Trying changes in a 64-residue minibinder against Ribonuclease P protein component 2

Target, Ribonuclease P protein component 2 from Acidilobus (possibly one domain of it): MITKPSGRPERKARVRRRYIVFEVLTAAELKEDSVRRALESKFQEIFGSESLVLSSFKVIHYDSRLHRGIVRVKSKYTDYAMAVMGLVREIDGVGLLMYPIATSGTVRRAMRKLQKS
Binder, the starting design: QEEDPLIEEILRLARGWEREAEEFFKKYGLKDDPYYRREFKAAFKKQAYYLRKAAEILRRLRRQ

Structure prediction before any mutation:
Amino acid sequence: MITKPSGRPERKARVRRRYIVFEVLTAAELKEDSVRRALESKFQEIFGSESLVLSSFKVIHYDSRLHRGIVRVKSKYTDYAMAVMGLVREIDGVGLLMYPIATSGTVRRAMRKLQKS
Amino acid sequence: QEEDPLIEEILRLARGWEREAEEFFKKYGLKDDPYYRREFKAAFKKQAYYLRKAAEILRRLRRQ
């Protein structure tokens, strides 16, 4: 008995991305560019330029009013991204705490989680 | 072995997460609600876990 599902394209198992929704607890409204620079600079400071490139770490969205944003990273580097969030304690002289509140495999799902109360 | 000062600071933050959470809660005047308090404390505790992972990652990278 032959069963022939073999003509179906295989899913590539190589690079998978995670979208990490994070929240910032702070007294000030921060600008997206400040948040992006702080996170990406901290990643490079802590883990180096090679890891920054290999991880594809990037802040792809930040909402200044909600104090929430989204980081994209390769799934193998999710712990790196989570750690960097805990290490950013100040932006533009203002103290803050940054922490993940959700993860997802797609931008659409991450955006939905960002707006959830 | 003498530890990299950065790794030591990361581990200090991880060990002190509960105090950090309490100080932050007081500073920002969050509503004193058991549900609110539990959720923010859980977030800080989770952050401490990832800070420990960062220390492990850094130790591996430093070892070569």

The target belongs to ribonuclease P, the enzyme that trims precursor transfer RNAs. The site combines helix residues (Ile46, Phe47, Ser51 and the stretch from Asp79 to Leu87), strand residues (Glu23, Leu25 and Leu97 to Pro100) and loop residues (Ala27, Arg89, Gly95, Leu96). Much of it is greasy, with a few charges at hand.

The binder is two helices joined by a loop. In the starting model, its Leu6, Ile10, Leu51, Ile57 and Leu58 cover the target's helices, while Phe24, Phe40, Ala43 and Phe44 lie against the strands and the loop beside them. Glu20 forms a salt bridge with the target's Arg89.

Every structure and outcome here is computed, and no experiment has checked any of them. Each step alters the reference, the best design so far, and is compared with it.

What happens when Lys31 to Pro, in the loop, is combined with Lys41 to Ile, in helix 2? The pair ranks about the same, and the reference stays as it is. Neither position has a steady contact with the target before or after, which probably explains the small effect. Elsewhere, the binder's Trp17 gains Gly86 and Leu97, while Gln47 loses its hydrogen bond to the backbone of Met98.

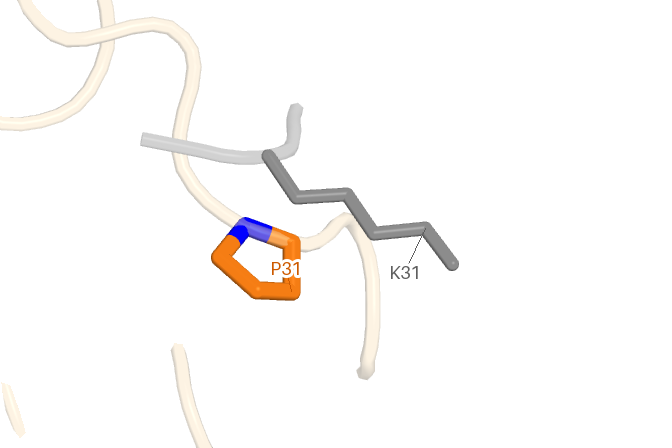
Close-up of Lys31 to Pro, with the old side chain gray, the new one orange and the target blue; no target residue is close enough to be drawn. Throughout, dashed lines are the polar contacts of just the one model drawn; the description keeps to bonds found in a majority of the models.

Can the interface take Phe24 to Met in helix 1 together with Ile57 to Arg in helix 2? This version is far less likely to bind, by the model, so the reference is kept. Phe24 sat against Leu25, Leu96 and Leu97, and Ile57 against Phe47 and Tyr80; the new side chains have no placement the model trusts. Arginine's charge may suit the greasy surroundings of position 57 poorly.

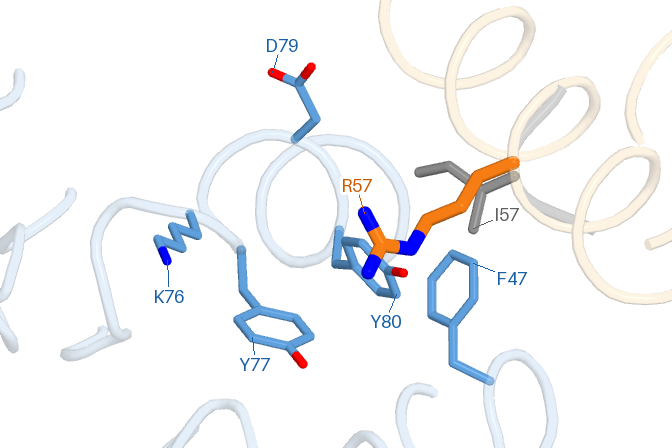
Close-up of Ile57 to Arg, laid onto the earlier design's pose, with the target's Phe47, Asp79 and Tyr80 among the residues drawn.

How do Phe40 to Tyr and Leu58 to Glu, both in helix 2, fare together? They are predicted to weaken binding greatly, and neither is carried forward. Phe40 had covered the target's Leu25 and Tyr99, and Leu58 its Ile46 and Phe47. The variant's pose is too uncertain to read new contacts, but a negative charge at 58 is probably a poor swap for leucine there.

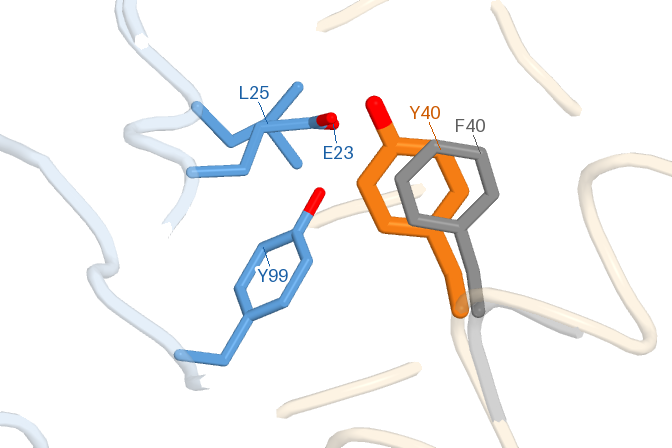
Close-up of Phe40 to Tyr, laid onto the earlier design's pose, with the target's Glu23, Leu25 and Tyr99.

What if three helix 2 residues change at once: Phe44 to Trp, Tyr50 to Lys and Ala54 to Trp? The trio ranks far worse, leaving the reference in place. Phe44 had met Leu97, Tyr50 had met Asp79 and Met82, and Ala54 had only grazed Phe47 and Ala83. No new arrangement is reliable. Tryptophan may simply be too large for position 54, though the step can't separate the three.

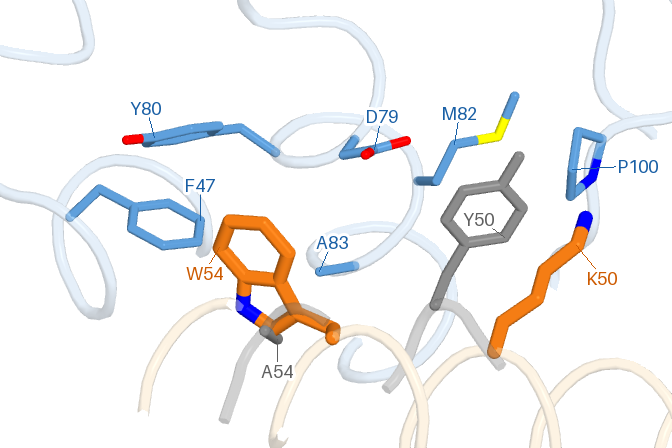
Close-up of Ala54 to Trp and Tyr50 to Lys, with the target's Phe47, Asp79, Tyr80, Met82, Ala83 and Pro100.

Does Ala54 to Trp do any differently beside Leu58 to Val, also in helix 2? The combination is computed to be strongly unfavorable, and the reference stands. Ala54 makes only light contact with Phe47 and Ala83, whereas Leu58 rests on Ile46 and Phe47. The model gives neither replacement a dependable position. Again, the bulk at 54 is a plausible cause, but valine's smaller size at 58 could also matter.

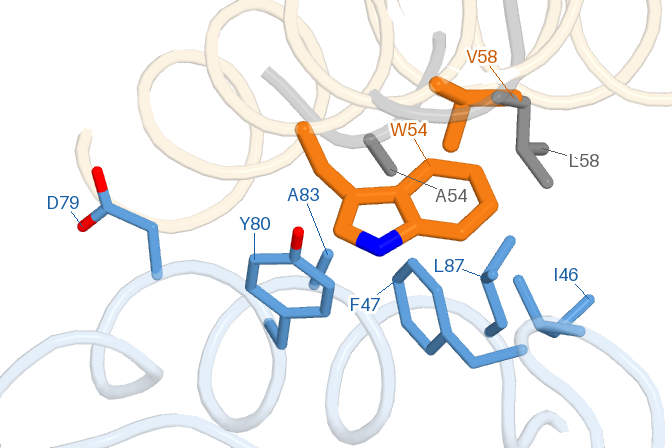
Close-up of Ala54 to Trp and Leu58 to Val, with the target's Ile46, Phe47, Tyr80, Ala83 and Leu87 among the residues drawn.

Could Tyr28 to Phe, in helix 1, work with Leu58 to Phe, in helix 2? Together they rank worse, so both are dropped. Tyr28's side chain had a hydrogen bond to the backbone of Gly95, which phenylalanine can't make, and Leu58 had lain on Ile46 and Phe47. The new pose is unclear; one possibility is that a ring fits less well than leucine at 58.

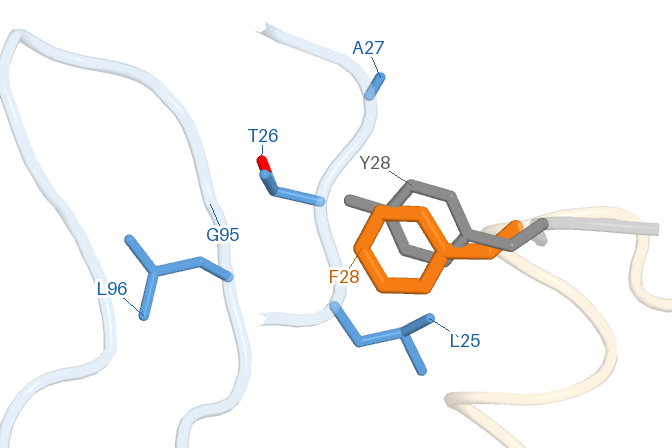
Close-up of Tyr28 to Phe, laid onto the earlier design's pose, with the target's Leu25, Thr26, Ala27, Gly95 and Leu96.

What do two tyrosines do side by side in helix 2, as Ile57 to Tyr and Leu58 to Tyr? By the model, this design is far less likely to bind, and the reference is unchanged. The originals shared Phe47, with Ile57 also on Tyr80 and Leu58 also on Ile46. The variant's contacts can't be read with confidence. Two larger, more polar side chains may not fit where these two sat.

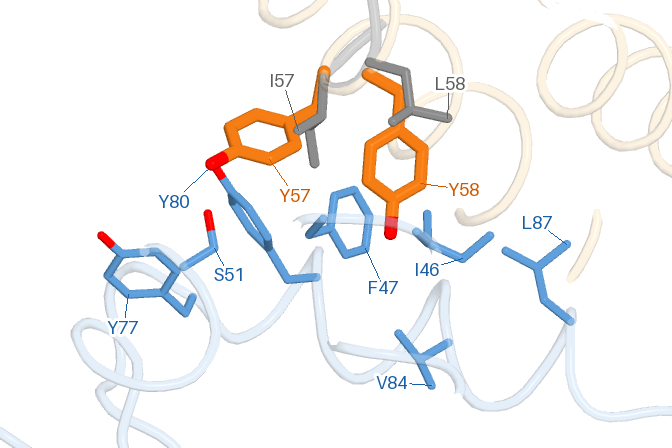
Close-up of Leu58 to Tyr and Ile57 to Tyr, laid onto the earlier design's pose, with the target's Ile46, Phe47, Tyr80 and Leu87 among the residues drawn.

What follows from Ile10 to Leu and Glu20 to Tyr in helix 1, plus Ile57 to Leu in helix 2? A large loss of binding is predicted, and none of the three is kept. Ile10 had touched Leu87, Glu20 had paired with Arg89, and Ile57 had covered Phe47 and Tyr80. The new pose is not trustworthy. Tyrosine has no negative charge to offer Arg89, which is a likely part of the cost.

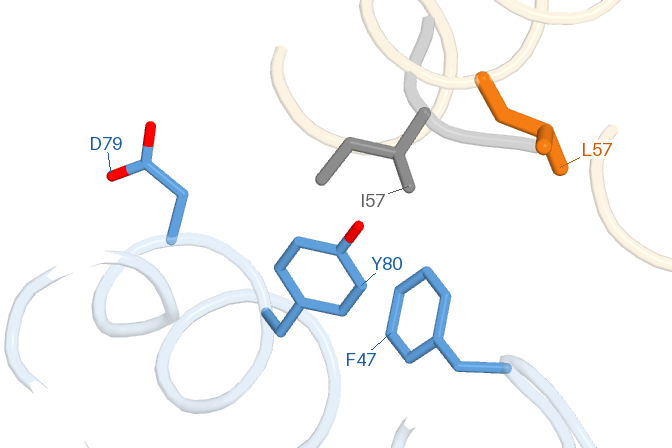
Close-up of Ile57 to Leu, laid onto the earlier design's pose, with the target's Phe47, Asp79 and Tyr80.

What about Gly16 to Asn, in helix 1, with Ala54 to Gly, in helix 2? This pair ranks far better, and both changes enter the reference. Residue 16 has no steady contact either way, and residue 54 still only skims Phe47 and Ala83. Trp17 now reaches Gly86 and Leu97, and Tyr28 reaches the target's Leu25, while Gln47 loses its bond to the backbone of Met98. The smaller residue at 54 may ease the fit, but the contacts don't settle which change matters.

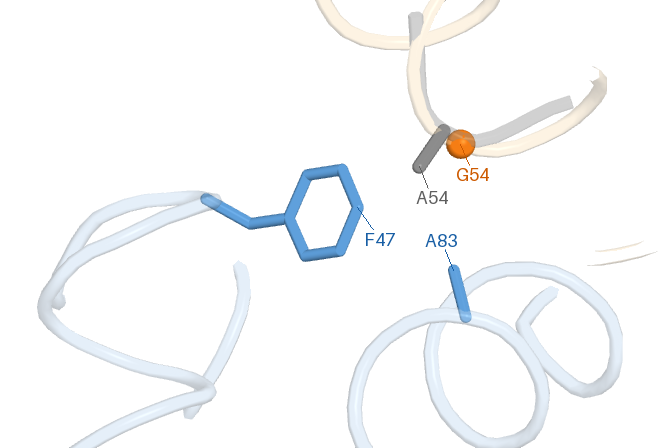
Close-up of Ala54 to Gly, with the target's Phe47 and Ala83.

Is there room for Phe24 to Trp, in helix 1, alongside Leu61 to Val, in helix 2? The result ranks worse, and the reference holds. Trp24 keeps Leu96 and Leu97 but gives up Gly95. Val61 grazes only Tyr80, where Leu61 also brushed Phe47 and Ser51. Valine's shorter reach may contribute.

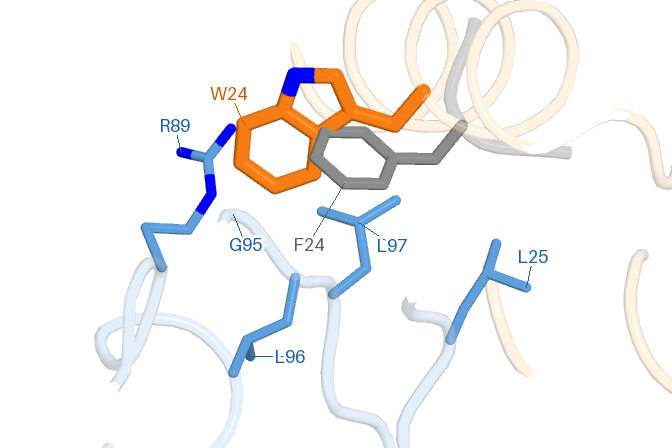
Close-up of Phe24 to Trp, with the target's Leu25, Arg89, Gly95, Leu96 and Leu97.

How does Tyr50 to Lys behave with Leu61 to Trp, both in helix 2? It is computed to be highly unfavorable, so nothing is carried forward. Tyr50 had been lying against Met82 and Pro100, and Leu61 had lightly touched Phe47, Ser51 and Tyr80. The model can't place the replacements reliably. Tryptophan's size at 61 is one possible problem, lysine's charge at 50 another.

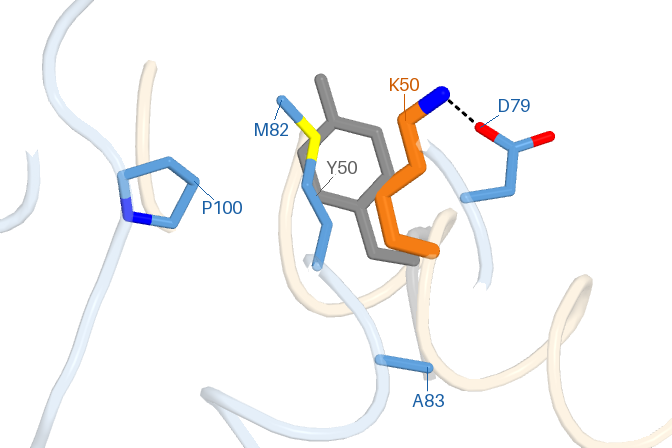
Close-up of Tyr50 to Lys, with the target's Asp79, Met82, Ala83 and Pro100.

What if Tyr28 to Ala, in helix 1, joins Ile57 to Tyr and Leu61 to Ala, in helix 2? Binding is predicted to weaken greatly, and the reference remains. Ala28 and Ala61 have no steady contact with the target. Tyr57 gains a hydrogen bond to Asp79 and stays near Tyr80, but leaves Phe47. That lost greasy contact may outweigh the new bond, although three changes are mixed here.

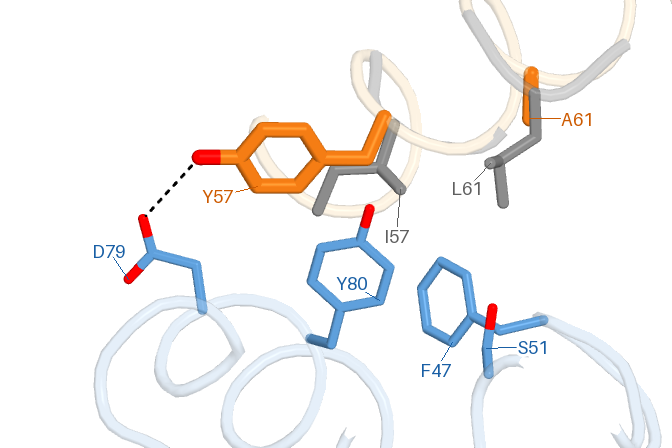
Close-up of Ile57 to Tyr and Leu61 to Ala, with the target's Phe47, Ser51, Asp79 and Tyr80.

Does Leu13 to Ile, in helix 1, with Lys31 to Ser, in the loop, alter much? There is next to no difference in rank, and the reference is retained. Ile13 skims Leu87 and Arg89 as leucine did, adding Gly86, while Ser31 loses a faint touch on Ser117. Both positions sit at the margin of the interface, which probably accounts for the result.

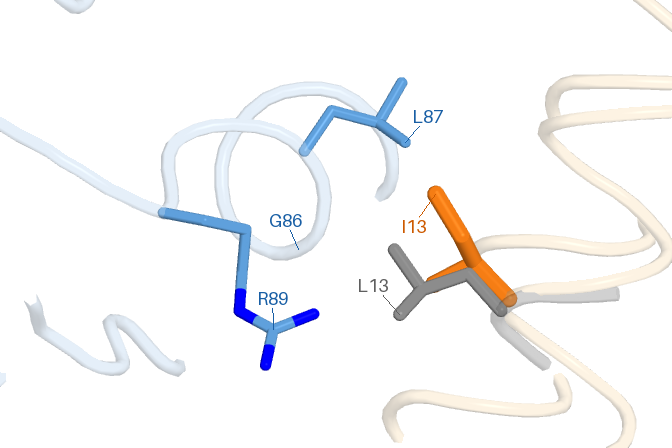
Close-up of Leu13 to Ile, with the target's Gly86, Leu87 and Arg89.

Can helix 2 accept Gly54 to Tyr and Ile57 to Glu? The pair ranks far worse, and the reference is not altered. Tyr54 only grazes Ala83, Glu57 touches nothing steadily, and the whole binder shifts. Lys27 and Tyr28 find Glu90, but Glu20 loses Arg89, and Trp17 loses Gly86 and Leu97. A negative charge at 57, near Asp79, is probably unwelcome.

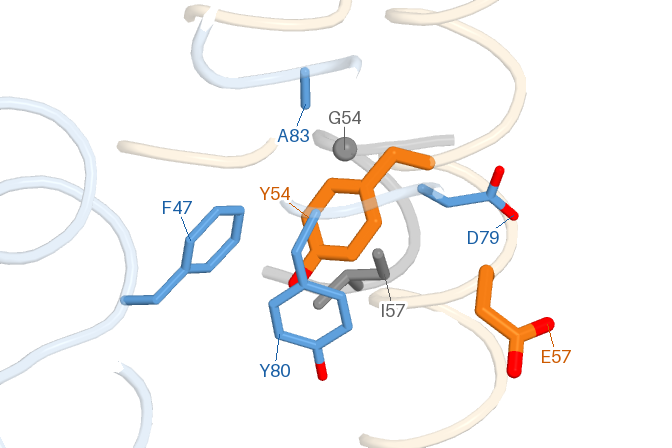
Close-up of Gly54 to Tyr and Ile57 to Glu, with the target's Phe47, Asp79, Tyr80 and Ala83.

What do three trims do: Ile7 to Val and Phe25 to Val in helix 1, with Phe40 to Leu in helix 2? The design is more likely to bind, by the model, and all three changes join the reference. Val7 makes no steady contact, and Val25 lightly meets the target's Leu25. Leu40 keeps Tyr99 but lets go of Leu25 and Leu97, and Tyr36 loses its hydrogen bond to Glu23. These contacts do not explain the gain.

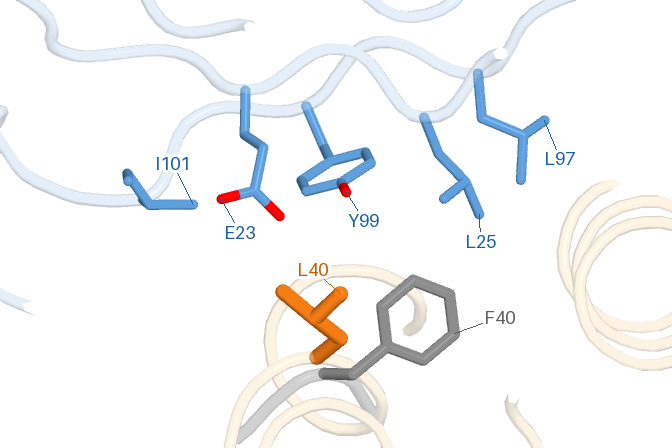
Close-up of Phe40 to Leu, with the target's Glu23, Leu25, Leu97, Tyr99 and Ile101.

Would Tyr50 to Lys fare otherwise next to Leu58 to Phe, both in helix 2? It ranks worse, and the reference stays. Lys50 forms a salt bridge with Asp79 and keeps Met82, but loses Pro100; Phe58 still rests on Ile46. The new charge pairing evidently doesn't make up for whatever is lost, perhaps because a ring at 58 is too bulky.

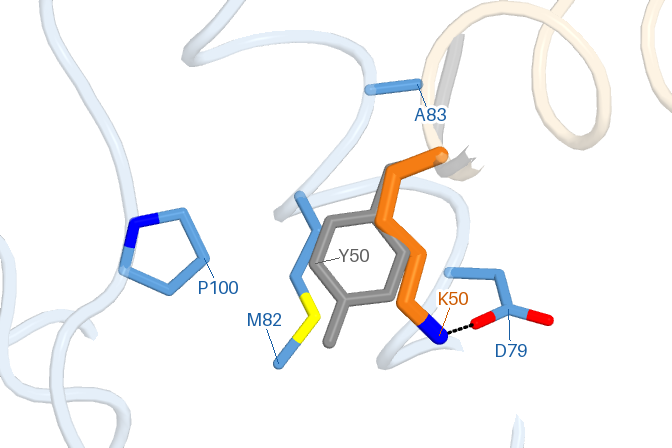
Close-up of Tyr50 to Lys, with the target's Asp79, Met82, Ala83 and Pro100.

What comes of Ile10 to Tyr, in helix 1, with Ala43 to Ile and Phe44 to Met, in helix 2? The trio is predicted to weaken binding severely, and none is adopted. Ile10 had covered Leu87, Phe44 had covered Leu97 and Tyr99, and Ala43 had brushed Tyr99 and Pro100. No new pose is dependable. Added bulk at 10 and 43 may be hard to fit.

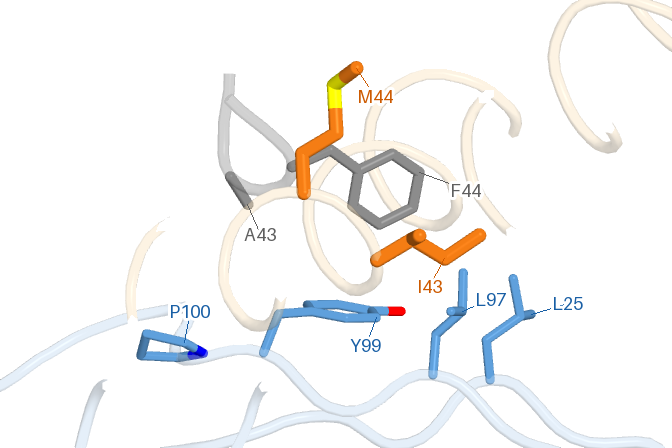
Close-up of Phe44 to Met and Ala43 to Ile, laid onto the earlier design's pose, with the target's Leu25, Leu97, Tyr99 and Pro100.

How do two helix 1 changes, Trp17 to Phe and Tyr28 to His, turn out? They are computed to be favorable, and both pass into the reference. Phe17 still rests on Leu97, and Ala21 now meets it too. His28 only skims Ala27, whereas Tyr28 had lain on Thr26 and Ala27 and bonded to the backbone of Ala27. A smaller ring at 17 may let Ala21 come closer, but the two changes can't be credited separately.

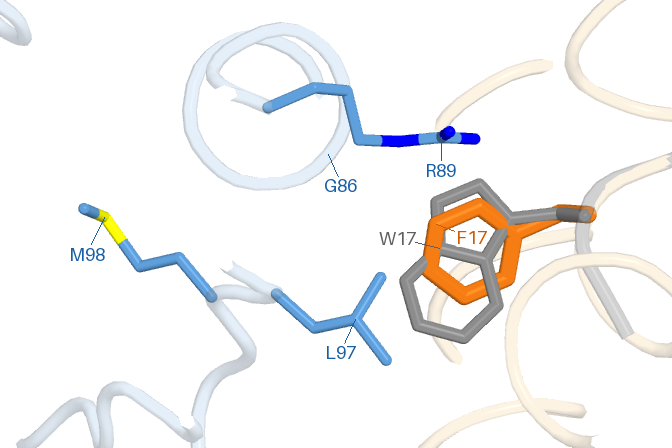
Close-up of Trp17 to Phe, with the target's Gly86, Arg89, Leu97 and Met98.

Does helix 2 gain or lose from Ala42 to Glu with Tyr50 to Asn? Neither, to any clear degree: the rank is about the same, and the reference stands. Residue 42 has no steady contact in either form. Asn50 keeps Met82 but drops Pro100, while Gln47 swaps its bond to the backbone of Met82 for one to the backbone of Met98 and gains Tyr99. These shifts may roughly cancel.

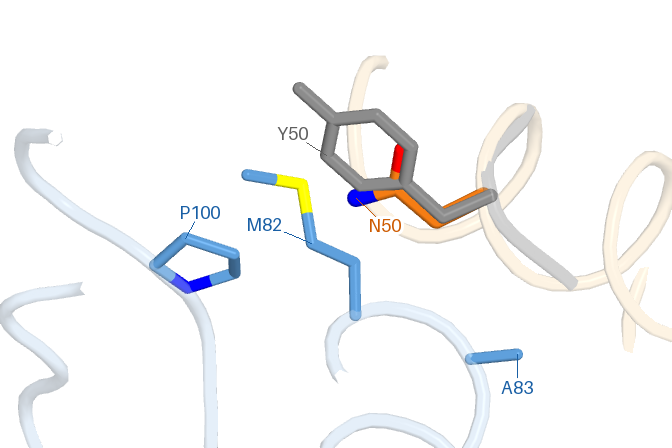
Close-up of Tyr50 to Asn, with the target's Met82, Ala83 and Pro100.

The best design overall is therefore the reference carrying Val7, Asn16, Phe17, Val25, His28, Leu40 and Gly54. It ranks far better than the starting design, and the model is confident of its interface: QEEDPLVEEILRLARNFEREAEEFVKKHGLKDDPYYRRELKAAFKKQAYYLRKGAEILRRLRRQ

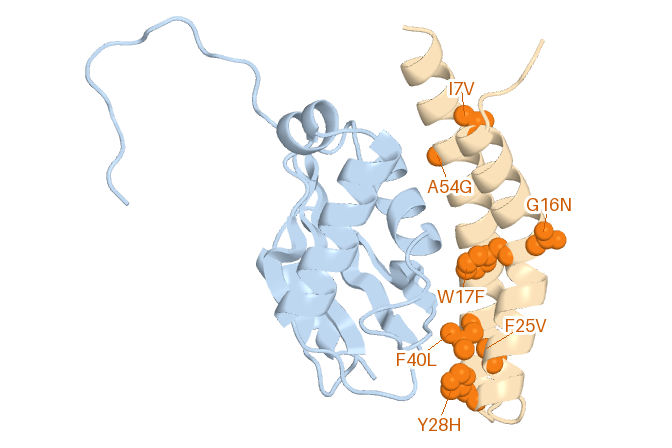
The whole final complex, with the target pale blue, the binder pale orange and the side chains that differ from the start shown as orange spheres.

What does this target want from a binder? The predictions favor greasy side chains of the right shape on its helices. Ile57 lies against Phe47, Asp79 and Tyr80, and every design that replaced it, with Arg, Tyr, Leu or Glu, ranked far worse. Leu58 rests on Ile46, and no replacement tried there ranked well. Ile10 looks similar, on Ile46 and Leu87. All these changes had partners, so the blame is shared.

Against the strands and neighboring loop, the predictions favor phenylalanine at 24 and 44, near Leu97, with leucine at 40 and phenylalanine at 17 both found in improved designs. Glu20 suits Arg89, and a negative charge there seems worth keeping. Position 54 is best left very small: the designs with Trp or Tyr there all ranked far worse.

Position 50 is less clear. Lysine appeared only in designs that ranked lower, even when it paired with Asp79, yet asparagine made little difference. Loop position 31 tolerates change. What to avoid, on these predictions, is bulk at 54, charge at 57 or 58, and the assumption that one new polar contact will repay a lost greasy one.